# Antibody Fv variants against a bacterial carbonic anhydrase

Target, a bacterial carbonic anhydrase: MRFCTVINCMDGRVQLPVIQYLQNRFNCEYVDVISEPGPNRILAEQTDSTLIASILSRLTISVDKHQSRQIAVVGHHDCAGNPVSKETQLEHLHKAVQFIARRYPEHTVIGLWVDENWRVEEVC

Starting antibody Fv (VH and VL): VH: QVQLQQSGPRLVRPSQTLSLTCAISGDSVSADDADWSWIRQSPSRGLEWLGRTTLFPKLLNDYAVSVKSRITVNPDTSRNQFTLQLNSVTPEDTALYYCAREPWKTGDFDIWGQGTLVTVSS VL: QSALTQPASVSGSPGQSITISCTGTSSDSLPRYRVSWYQQHPDKAPKVLLYEDSKRASGVSSRFSGSKSGNTASLTISGLQAEDQADYHCSSYITGLGDVFGGGTKLTVL

Predicted starting complex, target first:
Amino acid sequence: MRFCTVINCMDGRVQLPVIQYLQNRFNCEYVDVISEPGPNRILAEQTDSTLIASILSRLTISVDKHQSRQIAVVGHHDCAGNPVSKETQLEHLHKAVQFIARRYPEHTVIGLWVDENWRVEEVC
Amino acid sequence: QVQLQQSGPRLVRPSQTLSLTCAISGDSVSADDADWSWIRQSPSRGLEWLGRTTLFPKLLNDYAVSVKSRITVNPDTSRNQFTLQLNSVTPEDTALYYCAREPWKTGDFDIWGQGTLVTVSS
Amino acid sequence: QSALTQPASVSGSPGQSITISCTGTSSDSLPRYRVSWYQQHPDKAPKVLLYEDSKRASGVSSRFSGSKSGNTASLTISGLQAEDQADYHCSSYITGLGDVFGGGTKLTVL
Repeated sequence: MRFCTVINCMDGRVQLPVIQYLQNRFNCEYVDVISEPGPNRILAEQTDSTLIASILSRLTISVDKHQSRQIAVVGHHDCAGNPVSKETQLEHLHKAVQFIARRYPEHTVIGLWVDENWRVEEVC
Repeated sequence: QVQLQQSGPRLVRPSQTLSLTCAISGDSVSADDADWSWIRQSPSRGLEWLGRTTLFPKLLNDYAVSVKSRITVNPDTSRNQFTLQLNSVTPEDTALYYCAREPWKTGDFDIWGQGTLVTVSS
Repeated sequence: QSALTQPASVSGSPGQSITISCTGTSSDSLPRYRVSWYQQHPDKAPKVLLYEDSKRASGVSSRFSGSKSGNTASLTISGLQAEDQADYHCSSYITGLGDVFGGGTKLTVL
């Protein structure tokens, strides 16, 4: 069985689109989900170290227990947890992806954007 | 205020192990917001990142490809320090060695040790 | 050989502006990655000037500014002063390579 991992927003509108994209993109049967409100902002701004630690601990469980080698971080249109422009959300996403990639240097880490039509684009 | 104080021998013979220590004050090697790195500098190669250690949330070491087979970076929580070990040294390893703090938020090397010049010769 | 290329030297006169470049050897390196800049005076450890391409570290003069366009990052020093004579290094984390420094640029103030 093949697993990948996503750090996704809790927003219900992006769950299935992101899961389906990743199943095809990484050829994985299952997607472990780590859910936060606006995770790209949380990982980029790093104002809550306890929350960062919780995200990393859950990611480590996915990597170690499910042998996940492929990780995605998500930003999306109309995000209540990150209510800023698309440009700013993409800056947060780029920074979040870099942070995760540095901690998992032998893993694939990508950033996904979900647009106003709920379509998924790989942007970094 | 955070300070990094380096110690270790300045002369190492070829084929031996280069060992350096970086003591941390004003912060913790197990900090949940920073990584701890070794960087060296030589006239021929300039600044060269060698590796880092991170204890939080679990131990992770990341090493430069050029030294990966010979390097170990070890944190020591009881002494609040981290060490560099570089095995099988040659004269090409002669350099000024620095330790540095790398905050997660900025991704730069914001605090550096004083530097230790290590000469590898017979 | 470094994955980040800097000119070996640049020079300028007091009061002038100078720019030091840092270019990735892979065409998409720096669009993906944040660049930091360091100043190093003789016999001193490097001191961070800029991080995240253009943000100044605490206590750094506004005479230092940074930008990035495509695969090239730039450090600009305006109102050049004698004390700016130093070596300048760019760096970036690059997936697969780790932290990488440019070869360094010696700035001479004439």

The site is mostly helical. One part includes Ala53, Leu56, Thr60 and Asp64 of the target. The other includes His94, Lys95, Gln98, Phe99, Arg102 and Arg103, and continues into a loop at Tyr104 and Pro105.

Antibody residues carry the prefix H: or L: for the heavy or light chain, and target residues carry none. Numbering is sequential along each chain and follows no antibody scheme. Each variant is built on and compared with the current lead, initially the starting Fv. All structures and outcomes are computational predictions, untested by experiment.

## 1. H:D32L

Predicted binding is improved by H:D32L. In CDR-H1, H:Asp32 forms a hydrogen bond to Ser49, whereas the leucine only grazes Ala53. Elsewhere, H:Pro57 gains contact with Thr60. The interface may benefit from having less charge here or from a small shift in the loops, since the leucine's own contact explains little. This variant becomes the current lead.

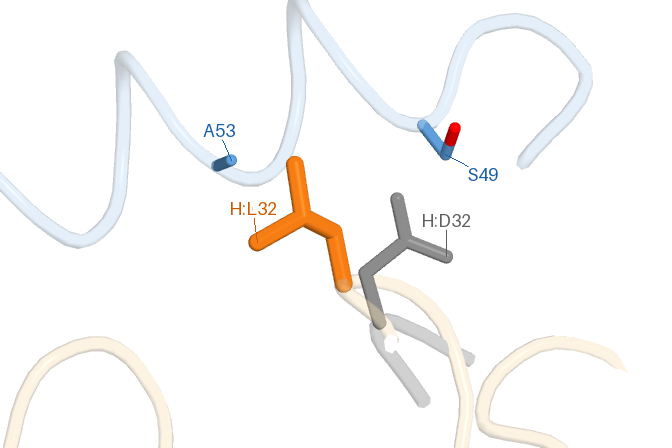
H:D32L with Ser49 and Ala53, showing the old side chain in gray, the new one in orange and target residues in blue. Only one of the repeated predictions is pictured each time, with dashes for its possible hydrogen bonds; only those that persist from model to model count as bonds in the text.

## 2. H:P57Y

H:P57Y causes a large predicted loss. The CDR-H2 proline rests against Leu56 and Thr60, and with tyrosine the complex cannot be modelled with confidence. Proline is compact and restricts the backbone, so a large aromatic replacement may crowd the helix or alter the loop's shape. The proline is kept.

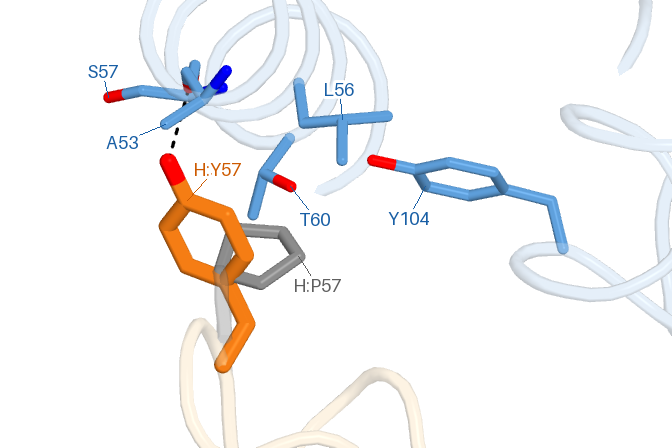
H:P57Y with target residues Ala53, Leu56, Ser57, Thr60 and Tyr104.

## 3. H:D35H

The H:D35H variant is expected to be a much weaker binder. In the current lead, H:Asp35 of CDR-H1 forms salt bridges with Arg102 and Arg103. The variant has no reliable binding geometry. Histidine is larger and mostly neutral, and probably cannot stand in for a carboxylate beside these arginines. The mutation is dropped.

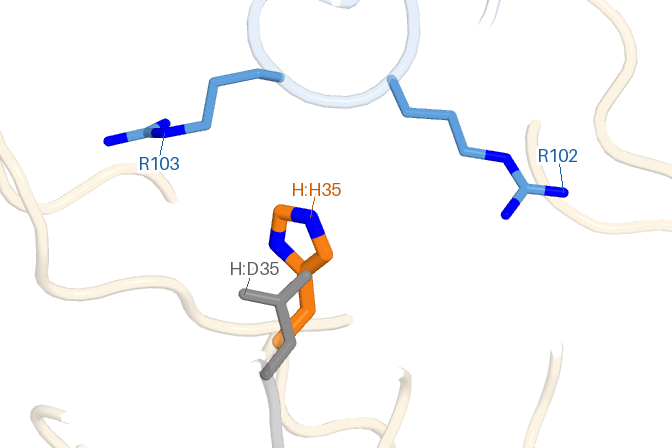
H:D35H with target residues Arg102 and Arg103.

## 4. H:R52Q

With H:R52Q, predicted binding is essentially unchanged. H:Arg52 in CDR-H2 places its positive charge close to Arg102, and glutamine replaces that pairing with a hydrogen bond to the same residue. The exchange looks favorable but brings no clear benefit, perhaps because nearby acidic groups already offset the repulsion. The current lead retains arginine.

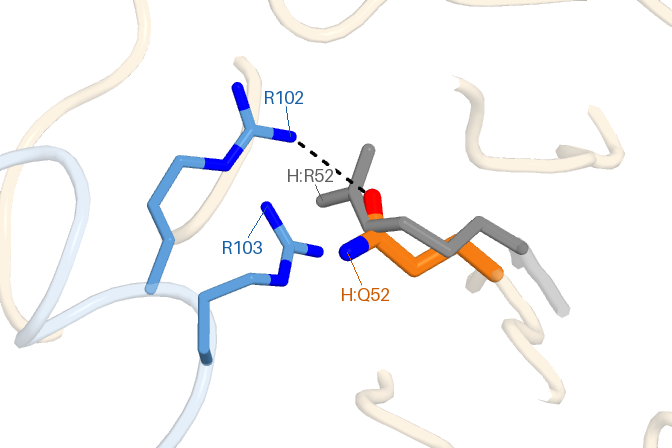
H:R52Q with Arg102 and Arg103 of the target.

## 5. H:D35Q

Predicted affinity is far lower with H:D35Q. Where the aspartate pairs with Arg102 and Arg103, glutamine leaves the Fv without a dependable placement on the target. Glutamine can form hydrogen bonds but has no charge. Together with the histidine result, this suggests that the position needs a negative charge, although aspartate's short length may also matter. H:Asp35 stays.

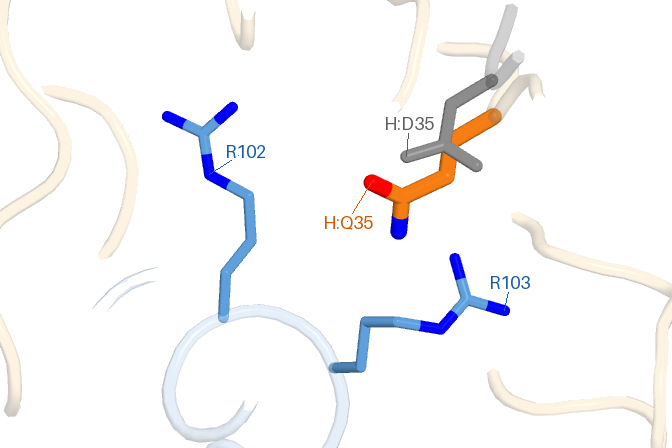
H:D35Q with target residues Arg102 and Arg103.

## 6. H:L60F

H:L60F is expected neither to help nor to hurt. The CDR-H2 leucine lies against Arg103 and Pro105, while phenylalanine keeps only the contact with Pro105. Either hydrophobic side chain appears adequate for covering the proline ring, and the extra bulk offers no evident advantage. The mutation is not carried forward.

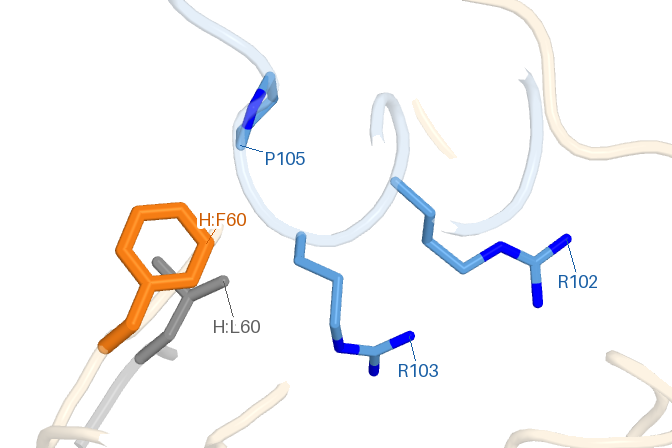
H:L60F with target residues Arg102, Arg103 and Pro105.

## 7. H:D33N

Predicted affinity stays about the same with H:D33N. Neither aspartate nor asparagine at this CDR-H1 position makes a persistent contact with the target. Removing a charge that has no partner across the interface seems to matter little, in contrast to the mutations at nearby H:Asp35. The current lead is retained.

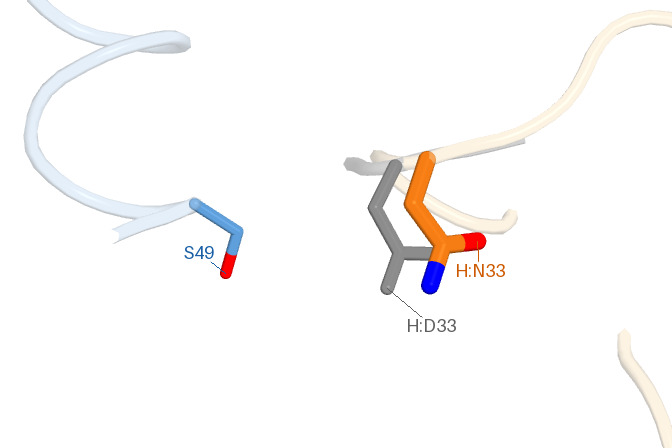
H:D33N with Ser49 of the target.

## 8. L:E52Q

Predicted binding is reduced by L:E52Q. In CDR-L2, L:Glu52 lies along Lys95 and forms a salt bridge with it. Glutamine makes a hydrogen bond to the lysine instead. Because the two side chains are nearly the same size, the loss most likely reflects the missing negative charge. The glutamate is kept.

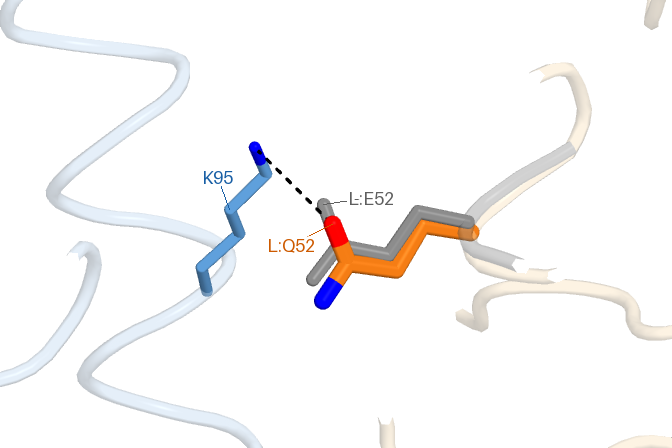
L:E52Q with Lys95 of the target.

## 9. H:W104L

H:W104L is expected to hurt binding severely. The CDR-H3 tryptophan contacts Ile52, Leu56, Phe99 and Arg103, spanning both helical parts of the site. With leucine, no trustworthy model of the complex emerges. Hydrophobicity alone appears insufficient, and the broad indole ring is probably needed to cover this surface. H:Trp104 remains.

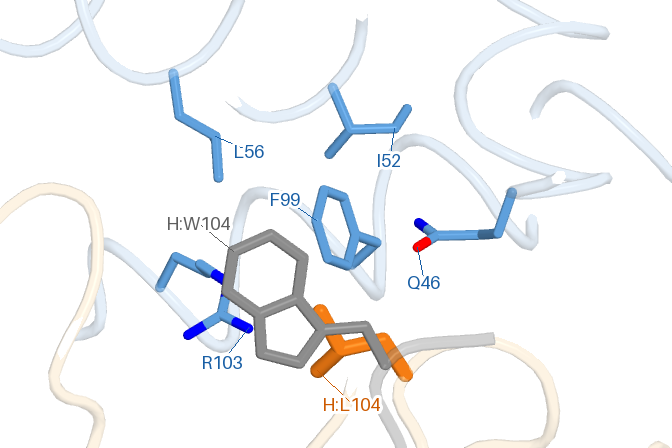
H:W104L with target residues Gln46, Ile52, Leu56, Phe99 and Arg103.

## 10. L:R34F

L:R34F gives a predicted gain. In the current lead, the CDR-L1 arginine only brushes Glu91 and His94, whereas phenylalanine settles against His94, Lys95 and Gln98. A backbone hydrogen bond also appears between H:Phe56 and Arg103. The ring plausibly suits the histidine and the aliphatic portions of its neighbors, and it removes a positive charge near Lys95. The variant, which also carries H:D32L, becomes the current lead.

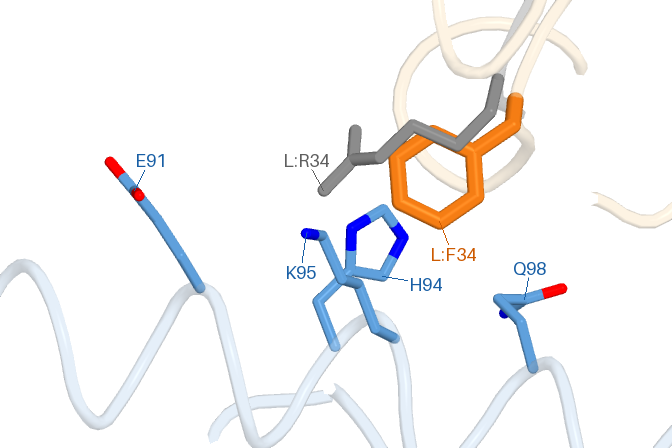
L:R34F with target residues Glu91, His94, Lys95 and Gln98.

## 11. H:E102L

The H:E102L variant is expected to be a stronger binder. In CDR-H3, the glutamate's salt bridge with Arg102 gives way to leucine packing against the same residue. H:Arg52 now also lies against Arg102 and hydrogen bonds to its backbone, while coming close to the like charge of Arg103. H:Leu60 loses contact with Arg103, and H:Trp104 with Ile52.

Arginine offers a hydrocarbon stem as well as a charge, and burying a carboxylate costs hydration. The new packing around Arg102 may therefore be worth more than the salt bridge. The mutation joins the current lead.

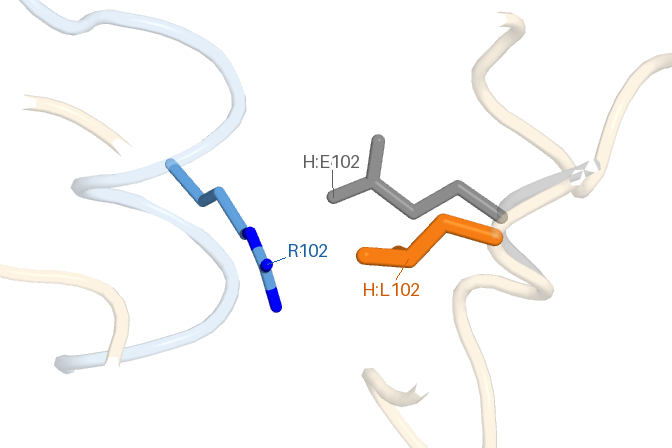
H:E102L with Arg102 of the target.

## 12. H:L60K

Predicted affinity is lower with H:L60K. Leucine sits against Pro105, but lysine makes only glancing contact with Arg103, Tyr104 and Pro105. H:Arg52 also loses its packing against Arg102, although H:Pro57 gains Ser57 and H:Trp104 regains Ile52. Given the tolerance for phenylalanine, the position seems to prefer a nonpolar group to a flexible cation near the target's arginines. Leucine is kept.

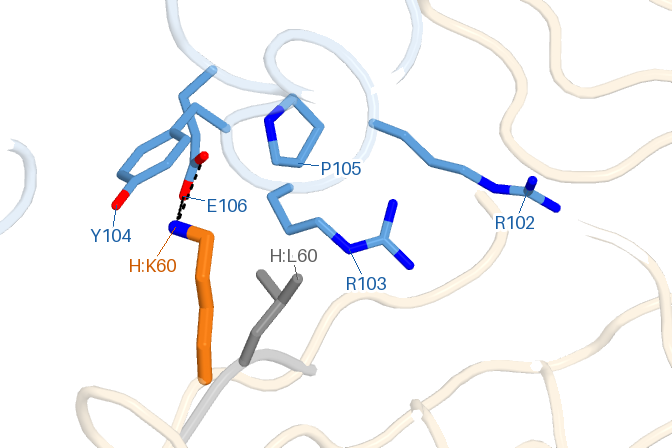
H:L60K with target residues Arg102, Arg103, Tyr104, Pro105 and Glu106.

## 13. L:P31L

L:P31L makes no appreciable difference to predicted binding. The CDR-L1 proline has marginal contact with His94, and leucine has no lasting contact at all. L:Arg32 gains a hydrogen bond to the Val109 backbone, and L:Tyr33 meets Val97 and Ala101. However, L:Phe34 loses Gln98, and a backbone hydrogen bond from H:Gly107 to Arg102 disappears. These shifts may roughly cancel. The mutation is not adopted.

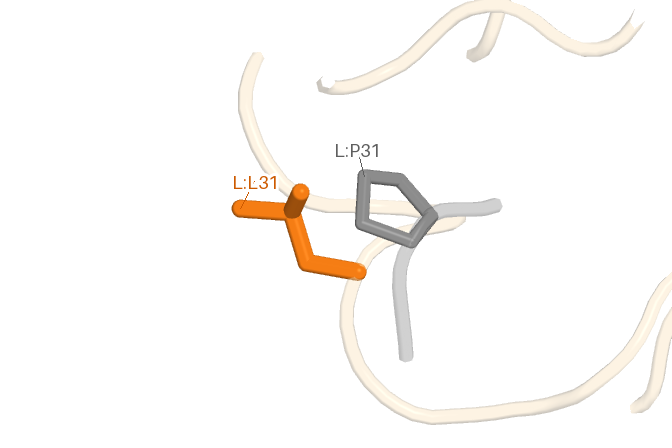
L:P31L, with no target residue near enough to be drawn.

## 14. H:P57F

A predicted loss follows H:P57F. Proline contacts Leu56 in the current lead, while phenylalanine finds no stable partner. The neighboring H:Lys58 loses its salt bridge with Asp64, and H:Leu60 moves from Pro105 to Tyr104. H:Trp104 gains Ile52 and L:Arg32 bonds to the Val109 backbone, apparently without compensating. As with tyrosine, an aromatic ring here seems to disturb the fit of CDR-H2. The proline stays.

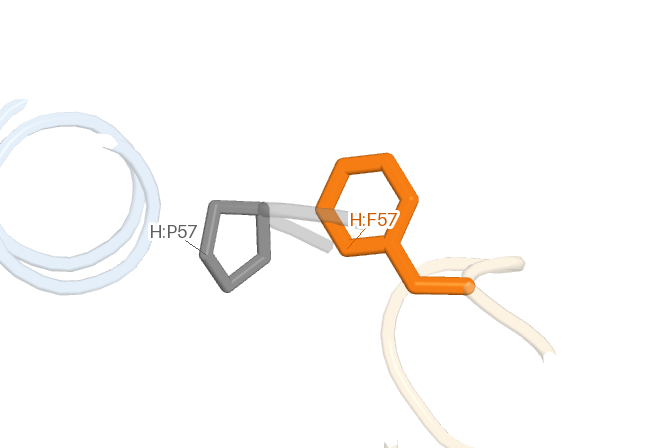
H:P57F, with the old binder laid onto the new pose and no target residue near enough to be drawn.

## 15. L:K55Q

Predicted binding is about the same with L:K55Q. L:Lys55 in CDR-L2 lies near the like charge of Lys95, and glutamine makes no consistent contact with the target. Any repulsion between these flexible lysines is probably mild, so relieving it accomplishes little. The current lead keeps the lysine.

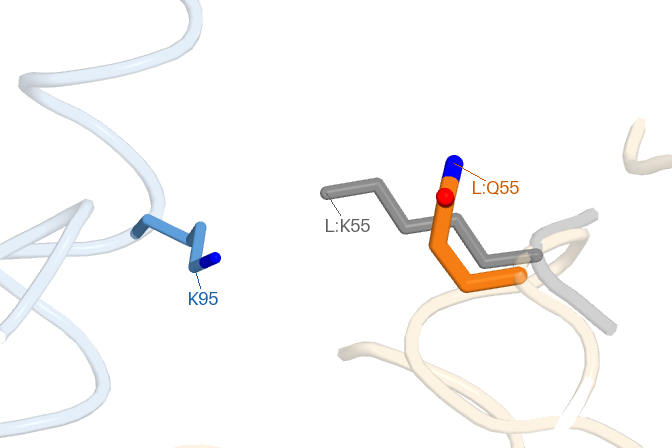
L:K55Q with Lys95 of the target.

## 16. H:R52A

H:R52A is expected to weaken binding. Despite its proximity to the charges of Arg102 and Arg103, H:Arg52 in the current lead rests against Arg102 and hydrogen bonds to its backbone. Alanine keeps neither interaction, and the H:Gly107 backbone bond to Arg102 is also lost, although H:Trp104 recovers Ile52. Glutamine is tolerated here in an earlier lead, so reach and hydrogen bonding may matter more than charge. The mutation is dropped.

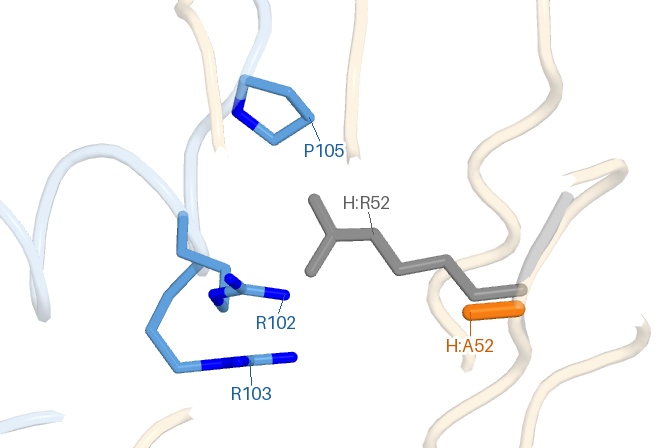
H:R52A with target residues Arg102, Arg103 and Pro105.

## Final design and preferences of the site

The best design is variant 11, which carries H:D32L/H:E102L/L:R34F. Its predicted binding is much improved over the starting Fv, and its interface is modelled with confidence.

Final sequence: VH: QVQLQQSGPRLVRPSQTLSLTCAISGDSVSALDADWSWIRQSPSRGLEWLGRTTLFPKLLNDYAVSVKSRITVNPDTSRNQFTLQLNSVTPEDTALYYCARLPWKTGDFDIWGQGTLVTVSS VL: QSALTQPASVSGSPGQSITISCTGTSSDSLPRYFVSWYQQHPDKAPKVLLYEDSKRASGVSSRFSGSKSGNTASLTISGLQAEDQADYHCSSYITGLGDVFGGGTKLTVL

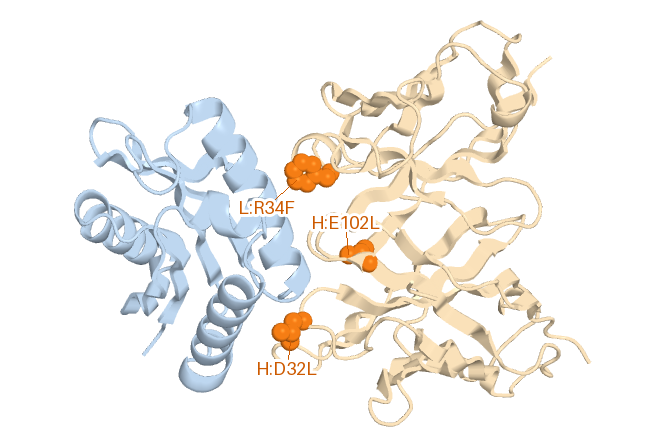
The final complex, with the target in pale blue, the binder in pale orange and side chains that differ from the start as orange spheres.

The predictions favor a binder that combines selected acidic groups with nonpolar packing along the target's basic helix. They call for aspartate at H:35, paired with Arg103, and glutamate at L:52, paired with Lys95. Not every salt bridge is preferred, however. Leucine is favored over glutamate at H:102, against Arg102, which still has an acidic partner in L:Asp99.

For packing, the predictions favor tryptophan at H:104 across Leu56, Phe99 and Arg103, phenylalanine at L:34 against His94, Lys95 and Gln98, and a compact proline at H:57 beside Leu56. They also favor a hydrophobic residue at H:60 over Pro105, a long hydrogen-bonding side chain at H:52, and leucine over aspartate at H:32.

The changes predicted to cost most are replacing H:Asp35 with a neutral residue, shrinking H:Trp104 and placing tyrosine at H:57. Phenylalanine at H:57, glutamine at L:52, lysine at H:60 and alanine at H:52 are also disfavored. The mutations tried at H:33, L:31 and L:55, where direct contact is slight or absent, are expected to matter little.